# Tuning a minibinder against a Bosea STAS/SEC14 protein

The target is a STAS/SEC14 domain-containing protein from Bosea.

Target sequence: MQVVDDRAWPLVRLTVPKVIADDEADAVIAALEAVIARGSRFALIFDGPERPEASPRFDRLYREWSRRRRGDLGRLVLGAVRIERDETRRRAMLGTMLDAALAAIMPYPFKVVGSEAEAQQMAEAWLEAGP

Starting binder: MSLKEKLRRLFEELRRKPASPKFISYFVFSQLVNQLQAAVDGGPMSAEDFRNIRIFLEYLAKIYSDDPELHRVIKELVEEVRREEEAAEAAE

Structure prediction before any mutation:
């Protein structure tokens, strides 16, 4: 399954799989690295579950990669939007996210929306406004 | 155990926890944790560093309200971090 889809660059879609096995871990990290390696700013659209059932190898590799790339992730990501189509789950997420103090400490703007169209509109707005 | 070590242990435990339906995204959440951990692992922490960590811990308390043991540990850390935040503000 393709996790990273950057064919509409600078819109990057991350489709979180249900499971990431040990033998898939390196390829997923390489795909994430390839996005950062482009060296230009982009917007993220998250689809799928909040978290994959990830192997111990993926958890270790992702932790190492995300720590190493922390500065680049904060610099290059203009914003991230998650698609949560279930209204009840979306309201639960928004209920915990309404704290303006939490929004202020996030590494970049983050939104939760209910549809693909809303997600694309949000991501395009970030790309048009810039940093 | 020092406050910094308690925070490092909590951050490590969070990386292993199953997702909550209230989580926004594991990947974004991990990036926030990495930001805060860098402050913990660096030199002396500023009042702003403590404030950001307190804000995060208060959010975690909402997320884990249904896990009594973890919730209690988080609430105790909130109070300890608040005290350090106040001390750092006074020292300016």
């Amino acid at each position: 399954m393709q996790v990273v889809d950057d064919r509409a660059w600078p819109l990057v879609r991350l489709t979180v799989p249900k499971v990431i096995a040990d033998d898939e871990a390196d390829a997923v990290i390489a795909a994430l690295e390839a996005v950062i390696a482009r060296g230009s700013r982009f917007a993220l659209i998250f689809d799928g579950p909040e978290r994959p059932e990830a192997s111990p190898r993926f958890d270790r590799l992702y932790r190492e990669w995300s720590r190493r790339r922390r500065g680049d992730l904060g610099r290059l990501v203009l914003g991230a939007v998650r698609i949560e189509r279930d209204e009840t789950r979306r309201r639960a997420m928004l209920g915990t996210m309404l704290d303006a103090a939490l929004a202020a400490i996030m590494p970049y703007p983050f939104k939760v929306v209910g549809s693909e169209a809303e997600a694309q509109q949000m991501a395009e707005a970030w790309l048009e406004a810039g940093p | 155990m020092s406050l910094k070590e308690k925070l490092r242990r909590l951050f490590e435990e969070l990386r292993r926890k199953p997702a909550s339906p209230k989580f926004i995204s594991y990947f974004v959440f991990s990036q926030l944790v990495n930001q805060l951990q860098a402050a913990v692992d660096g030199g002396p922490m500023s009042a702003e560093d403590f404030r950001n960590i307190r804000i995060f811990l208060e959010y975690l308390a909402k997320i884990y309200s249904d896990d009594p043991e973890l919730h209690r540990v988080i609430k105790e850390l909130v109070e300890e971090v608040r005290r350090e935040e106040e001390a750092a503000e006074a020292a300016e």

All structures described here, and every gain, loss or lack of change in binding, were estimated by computation rather than measured.

## 1. P21Q

The binder mutation P21Q left predicted affinity about the same. This loop proline had only grazed target E50, R89 and M93, and glutamine found no steady partner, suggesting that the position contributed little. The starting design remained the incumbent, the best design so far.

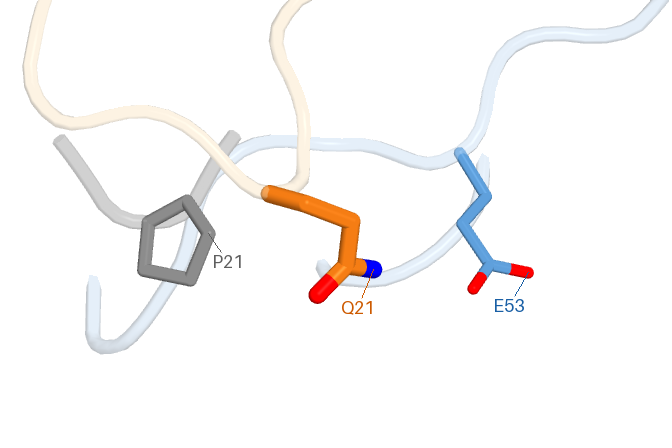
P21Q near target E53, with the old binder laid onto the new pose, the old side chain gray, the new one orange and target residues blue. Throughout, dashed lines are the polar contacts of just the one model drawn; the text counts only contacts that most of the models share.

## 2. N34V

The predicted effect of N34V was neutral, and the incumbent stayed. In binder helix 2, asparagine had hydrogen-bonded to target S66 and touched R70, whereas valine rested against S66 and R67. The new packing may have offset the lost bond.

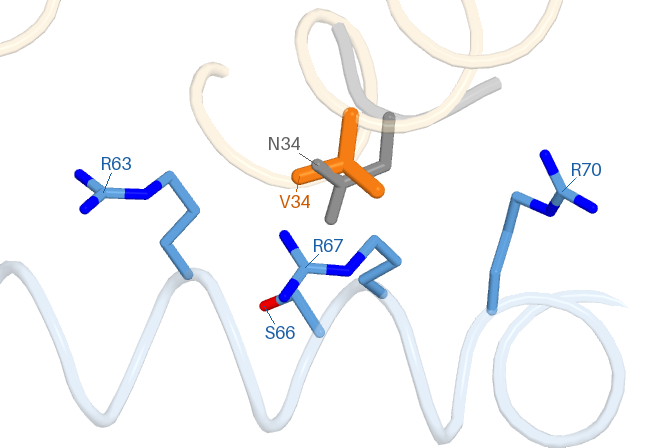
N34V with target R63, S66, R67 and R70.

## 3. F23H

F23H was predicted to improve binding. The loop phenylalanine had only brushed target E50, R82 and M93. Histidine settled against E50, and the backbones of binder K22 and Y26 gained hydrogen bonds to target T96 and E50, respectively. A smaller, polar ring plausibly suited the acidic neighbor better. This candidate became the incumbent.

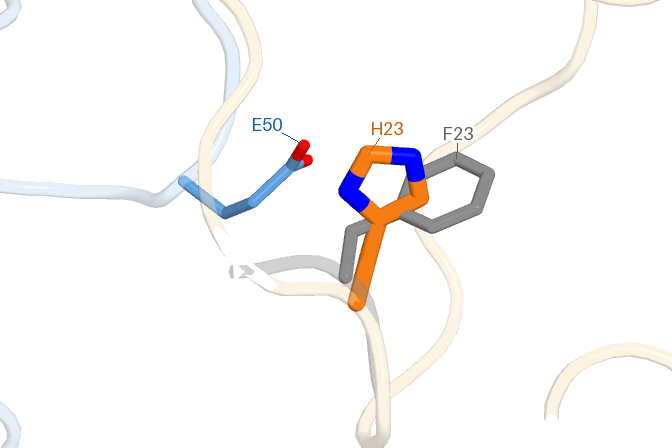
F23H beside target E50.

## 4. E12D and N34S

With E12D and N34S together, predicted affinity decreased, so neither was kept. In helix 1, aspartate preserved the salt bridge to target R63. Serine still hydrogen-bonded to target S66 but lost asparagine's bond to that residue's backbone and its packing against R67 and R70. Shorter reach may have mattered, though the two effects could not be separated.

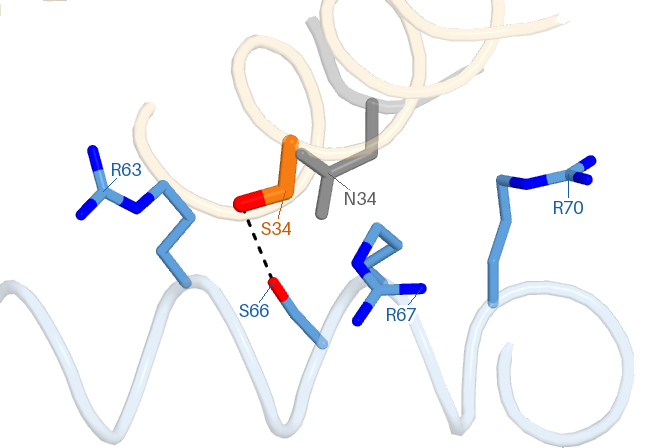
N34S with target R63, S66, R67 and R70.

## 5. K17Q and F27Q

Pairing K17Q with F27Q made no clear difference to predicted binding, and the incumbent held. Binder loop position 17 kept its backbone hydrogen bond to target R51. In helix 2, position 27 traded aromatic contacts with target F46 and Y62 for hydrogen bonds to the P49 and E50 backbone and packing against E50 and R82. These may have compensated as the pose shifted.

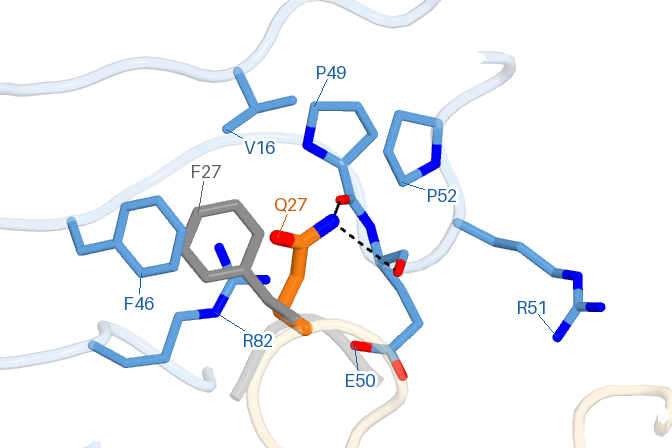
F27Q among target V16, F46, P49, E50, R51, P52 and R82, with the old binder overlaid on the new pose.

## 6. F27P

F27P was predicted to impair binding severely and was discarded. The pose shifted, and proline lay against target E50 and R82 instead of F46 and Y62. Since glutamine had been tolerated here, losing the aromatic ring seems an incomplete explanation. Proline also restricts the backbone and lacks an amide hydrogen to donate, either of which could have hurt.

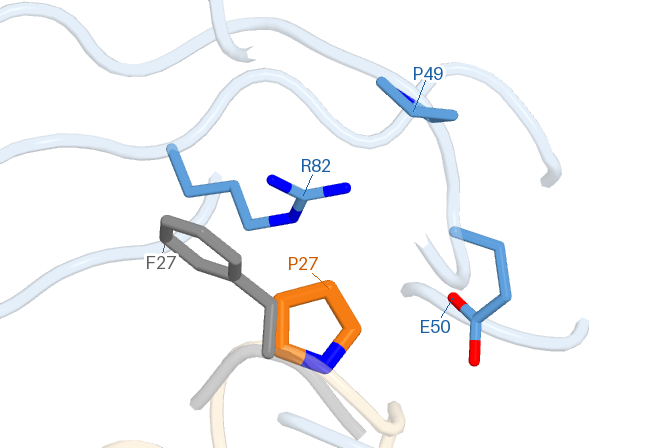
F27P near target P49, E50 and R82, with the old binder overlaid on the new pose.

## 7. I55L

The I55L candidate was less likely to bind, by the model, and was set aside. Both isomers reached from helix 3 to target A101 and I105, but binder H23 and the Y26 backbone lost interactions with target E50, as did the binder's I24 backbone with target R82. Different branching may have altered how the binder sat.

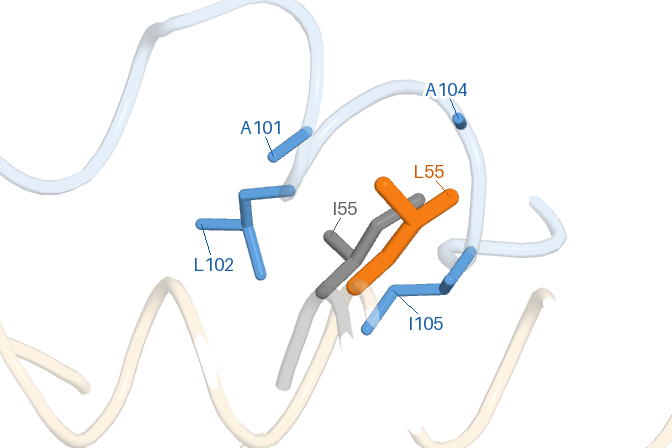
I55L with target A101, L102, A104 and I105.

## 8. D41Q

For D41Q the predicted effect was negative, leaving the incumbent in place. Neither residue at this helix 2 position made steady target contact, so direct contacts did not explain the result. Nearby, binder N34 lost its hold on target R70 and the S66 backbone.

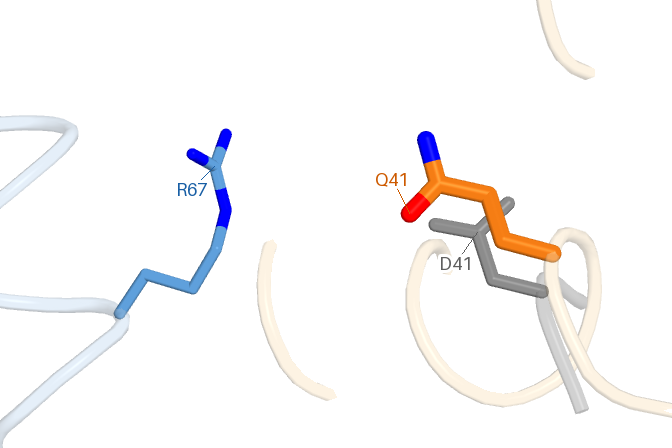
D41Q near target R67.

## 9. E12R and K22R

E12R combined with K22R was predicted to impair binding, and both were dropped. Reversing the charge at binder position 12 removed the salt bridge to target R63. In the loop, binder R22 touched target A92 and T96 but lacked the earlier backbone hydrogen bond to T96. The missing salt bridge is a plausible cause, although it was not isolated.

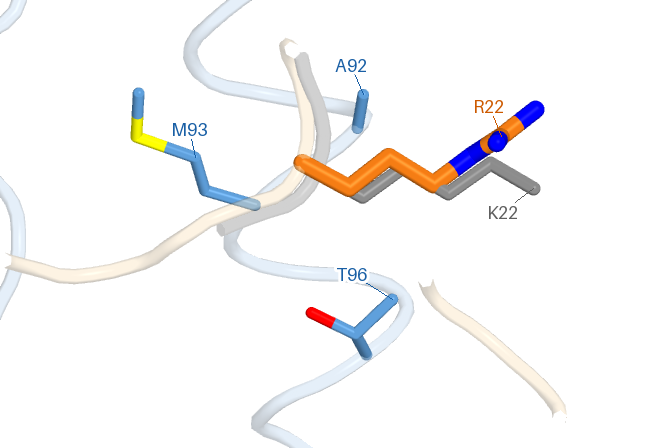
K22R with target A92, M93 and T96.

## 10. N52F

Predicted affinity decreased sharply with N52F, which was not retained. Like asparagine, phenylalanine contacted target I105 from helix 3, yet the backbones of binder R15 and Y26 lost hydrogen bonds to target R51 and E50, respectively. The ring may have been too bulky, even beside a hydrophobic partner.

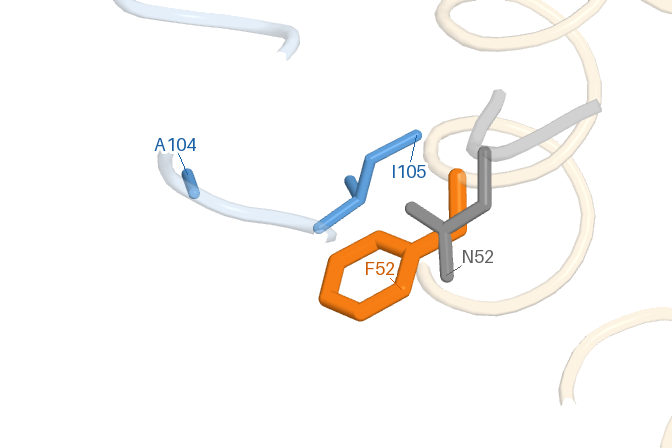
N52F beside target A104 and I105.

## 11. S30R

S30R was about as likely to bind as the incumbent, by the model, and did not replace it. This helix 2 position exchanged a hydrogen bond to target Y62 for a salt bridge to D59. The pose moved and binder K22 lost contact with target T96, so gains and losses may have canceled.

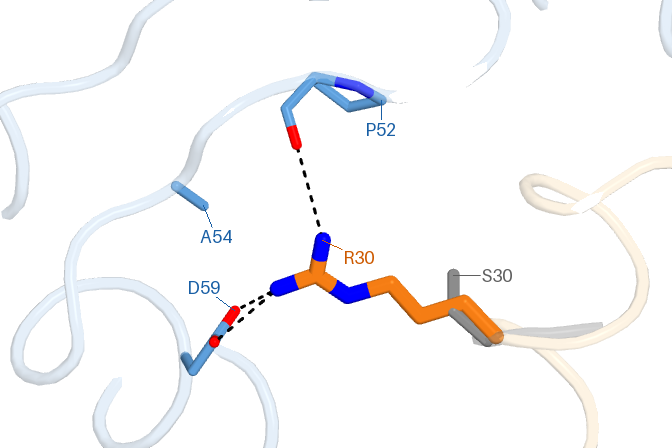
S30R near target P52, A54 and D59, with the old binder overlaid on the new pose.

## 12. S25N and L36A

With S25N and L36A, predicted affinity increased greatly. The loop serine had leaned on target F110, whereas asparagine lay against E50 and M93 and hydrogen-bonded to E84. In helix 2, alanine met target I105, where leucine had made no steady contact.

The pose shifted, giving binder F27 a backbone-to-backbone hydrogen bond with target E50, while binder K17 lost its bond to target R51. A longer polar residue in the loop and a smaller one on the helix may have allowed a closer fit, but neither can take sole credit. Both entered the new incumbent.

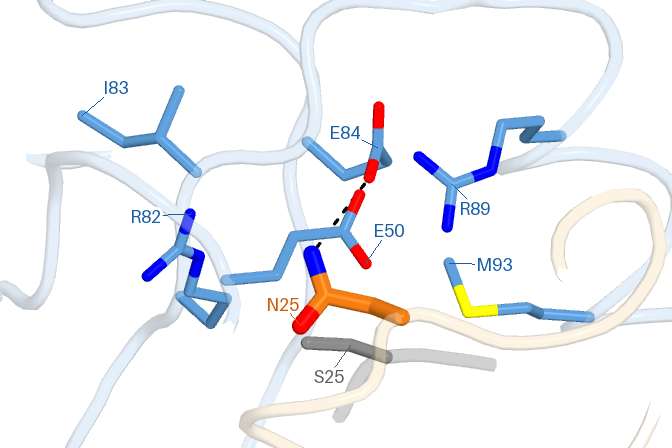
S25N among target E50, R82, I83, E84, R89 and M93, with the old binder overlaid on the new pose.

## 13. D41T

D41T had essentially no predicted effect and was not carried forward. Aspartate had only skimmed target R67, and threonine had no lasting partner, consistent with a position at the edge of the interface.

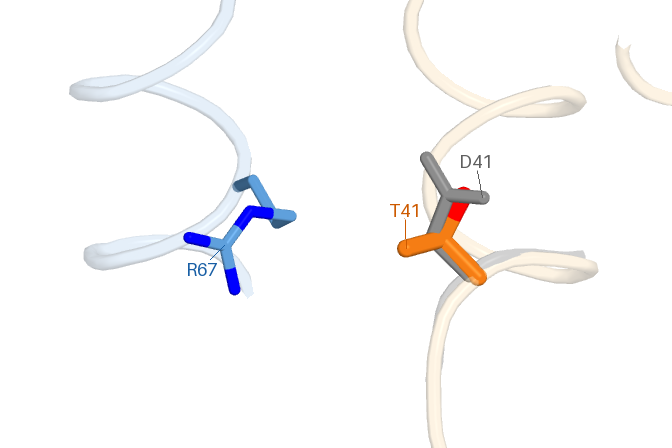
D41T near target R67.

## 14. H23A

H23A made the candidate far less likely to bind, by the model, so histidine stayed. It had by now only faint contact with target A92 and M93, and alanine had no steady contact. Even so, the pose shifted and binder N25 lost its interactions with target E84 and M93. Histidine may have helped to shape the loop.

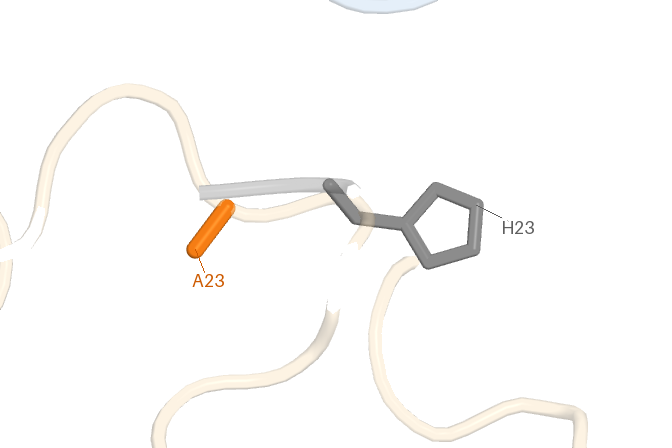
H23A with the old binder overlaid on the new pose and no target residue close enough to draw.

## 15. N25R and A38Y

The predicted effect of N25R with A38Y was strongly negative, and the incumbent stood. Arginine replaced the hydrogen bond to target E84 with a salt bridge, but brought positive charge near target R82 and R89. In helix 2, alanine had touched target R67, while tyrosine spread across S66, R67 and R70 and hydrogen-bonded to S66 and the R63 backbone. Repulsion, added bulk or both may have outweighed the new bonds.

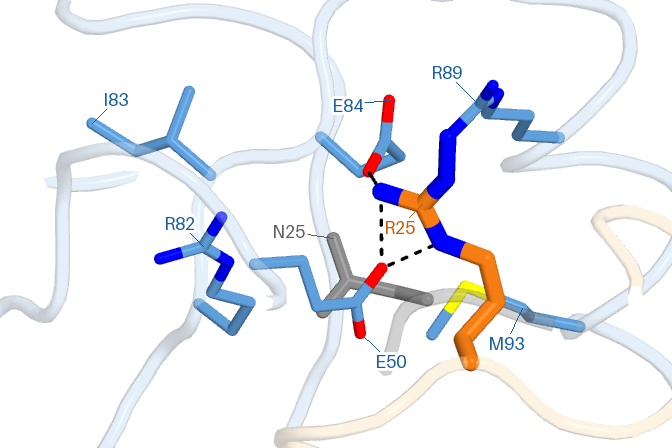
N25R with target E50, R82, I83, E84, R89 and M93.

## 16. A39I

A39I was predicted to improve binding. Alanine had scarcely reached target R70 from helix 2, whereas isoleucine rested against both R70 and I105. The larger hydrophobic side chain probably filled spare room between them. This candidate became the incumbent.

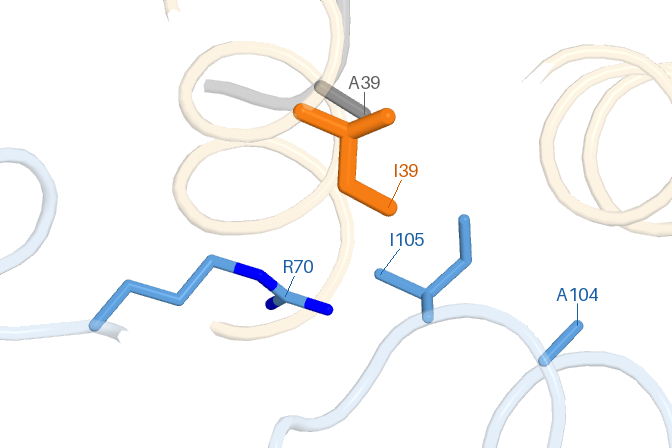
A39I with target R70, A104 and I105.

## 17. V28M

V28M caused a large decrease in predicted affinity and was rejected. This helix 2 valine had nestled against target R82, L98 and F110. Methionine gave up L98 and reached L102 and M93, while binder I24 and N25 lost contact with that same target M93. The longer side chain may have displaced the binder's loop, which also lost its hydrogen bond to target E84.

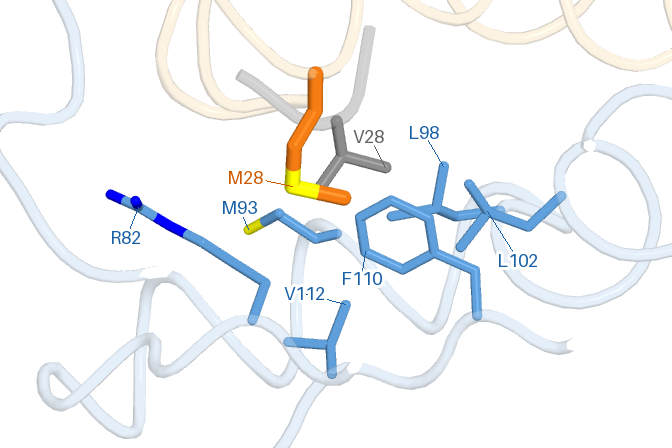
V28M among target R82, M93, L98, L102, F110 and V112.

## 18. N25K

N25K was predicted to impair binding and was not adopted. Lysine touched target E50 and E84 but lacked asparagine's hydrogen bond to E84 and its contact with M93. Binder F27 and V28 also lost some packing. Together with the arginine candidate, this suggested that long, positive side chains fit poorly here despite the acidic neighbors.

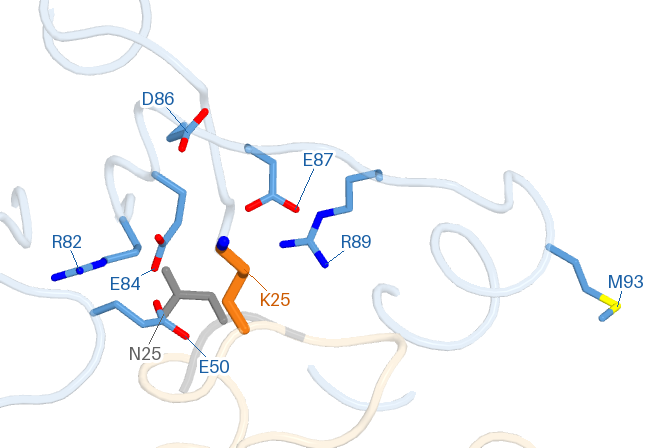
N25K with target E50, R82, E84, D86, E87, R89 and M93.

## The final design and what the target favors

The best design was candidate 16, carrying F23H, S25N, L36A and A39I. Its predicted binding was far better than that of the start, and its interface was modelled with confidence.

Final binder: MSLKEKLRRLFEELRRKPASPKHINYFVFSQLVNQAQAIVDGGPMSAEDFRNIRIFLEYLAKIYSDDPELHRVIKELVEEVRREEEAAEAAE

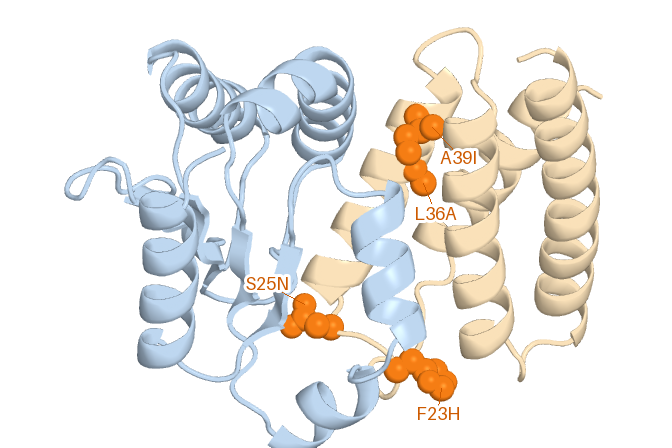
The final complex, with the target pale blue, the binder pale orange and side chains that differ from the start as orange spheres.

The predictions favored an interface centered on binder helix 2 and the loop before it. In the loop, they preferred histidine at 23 and a neutral asparagine at 25 bonded to target E84, with binder I24 against target M93 and L98. Binder F27 met target V16, F46 and F110 and bonded through its backbone to E50, while a compact valine at 28 suited target R82, L98 and F110.

Farther along, binder Q31 and Q35 hydrogen-bonded to target Y62 and R70, respectively. Hydrophobic binder residues L32, A36, I39 and F56 gathered around target I105, with isoleucine preferred to alanine at 39. In helix 3, the predictions favored keeping the polar N52 and branched I55 beside target A104.

The predictions argued against proline at binder position 27, alanine at 23, long positive residues at 25, methionine at 28, glutamine at 41, phenylalanine at 52 and leucine at 55. They favored extra bulk where it added packing and left the existing contacts intact.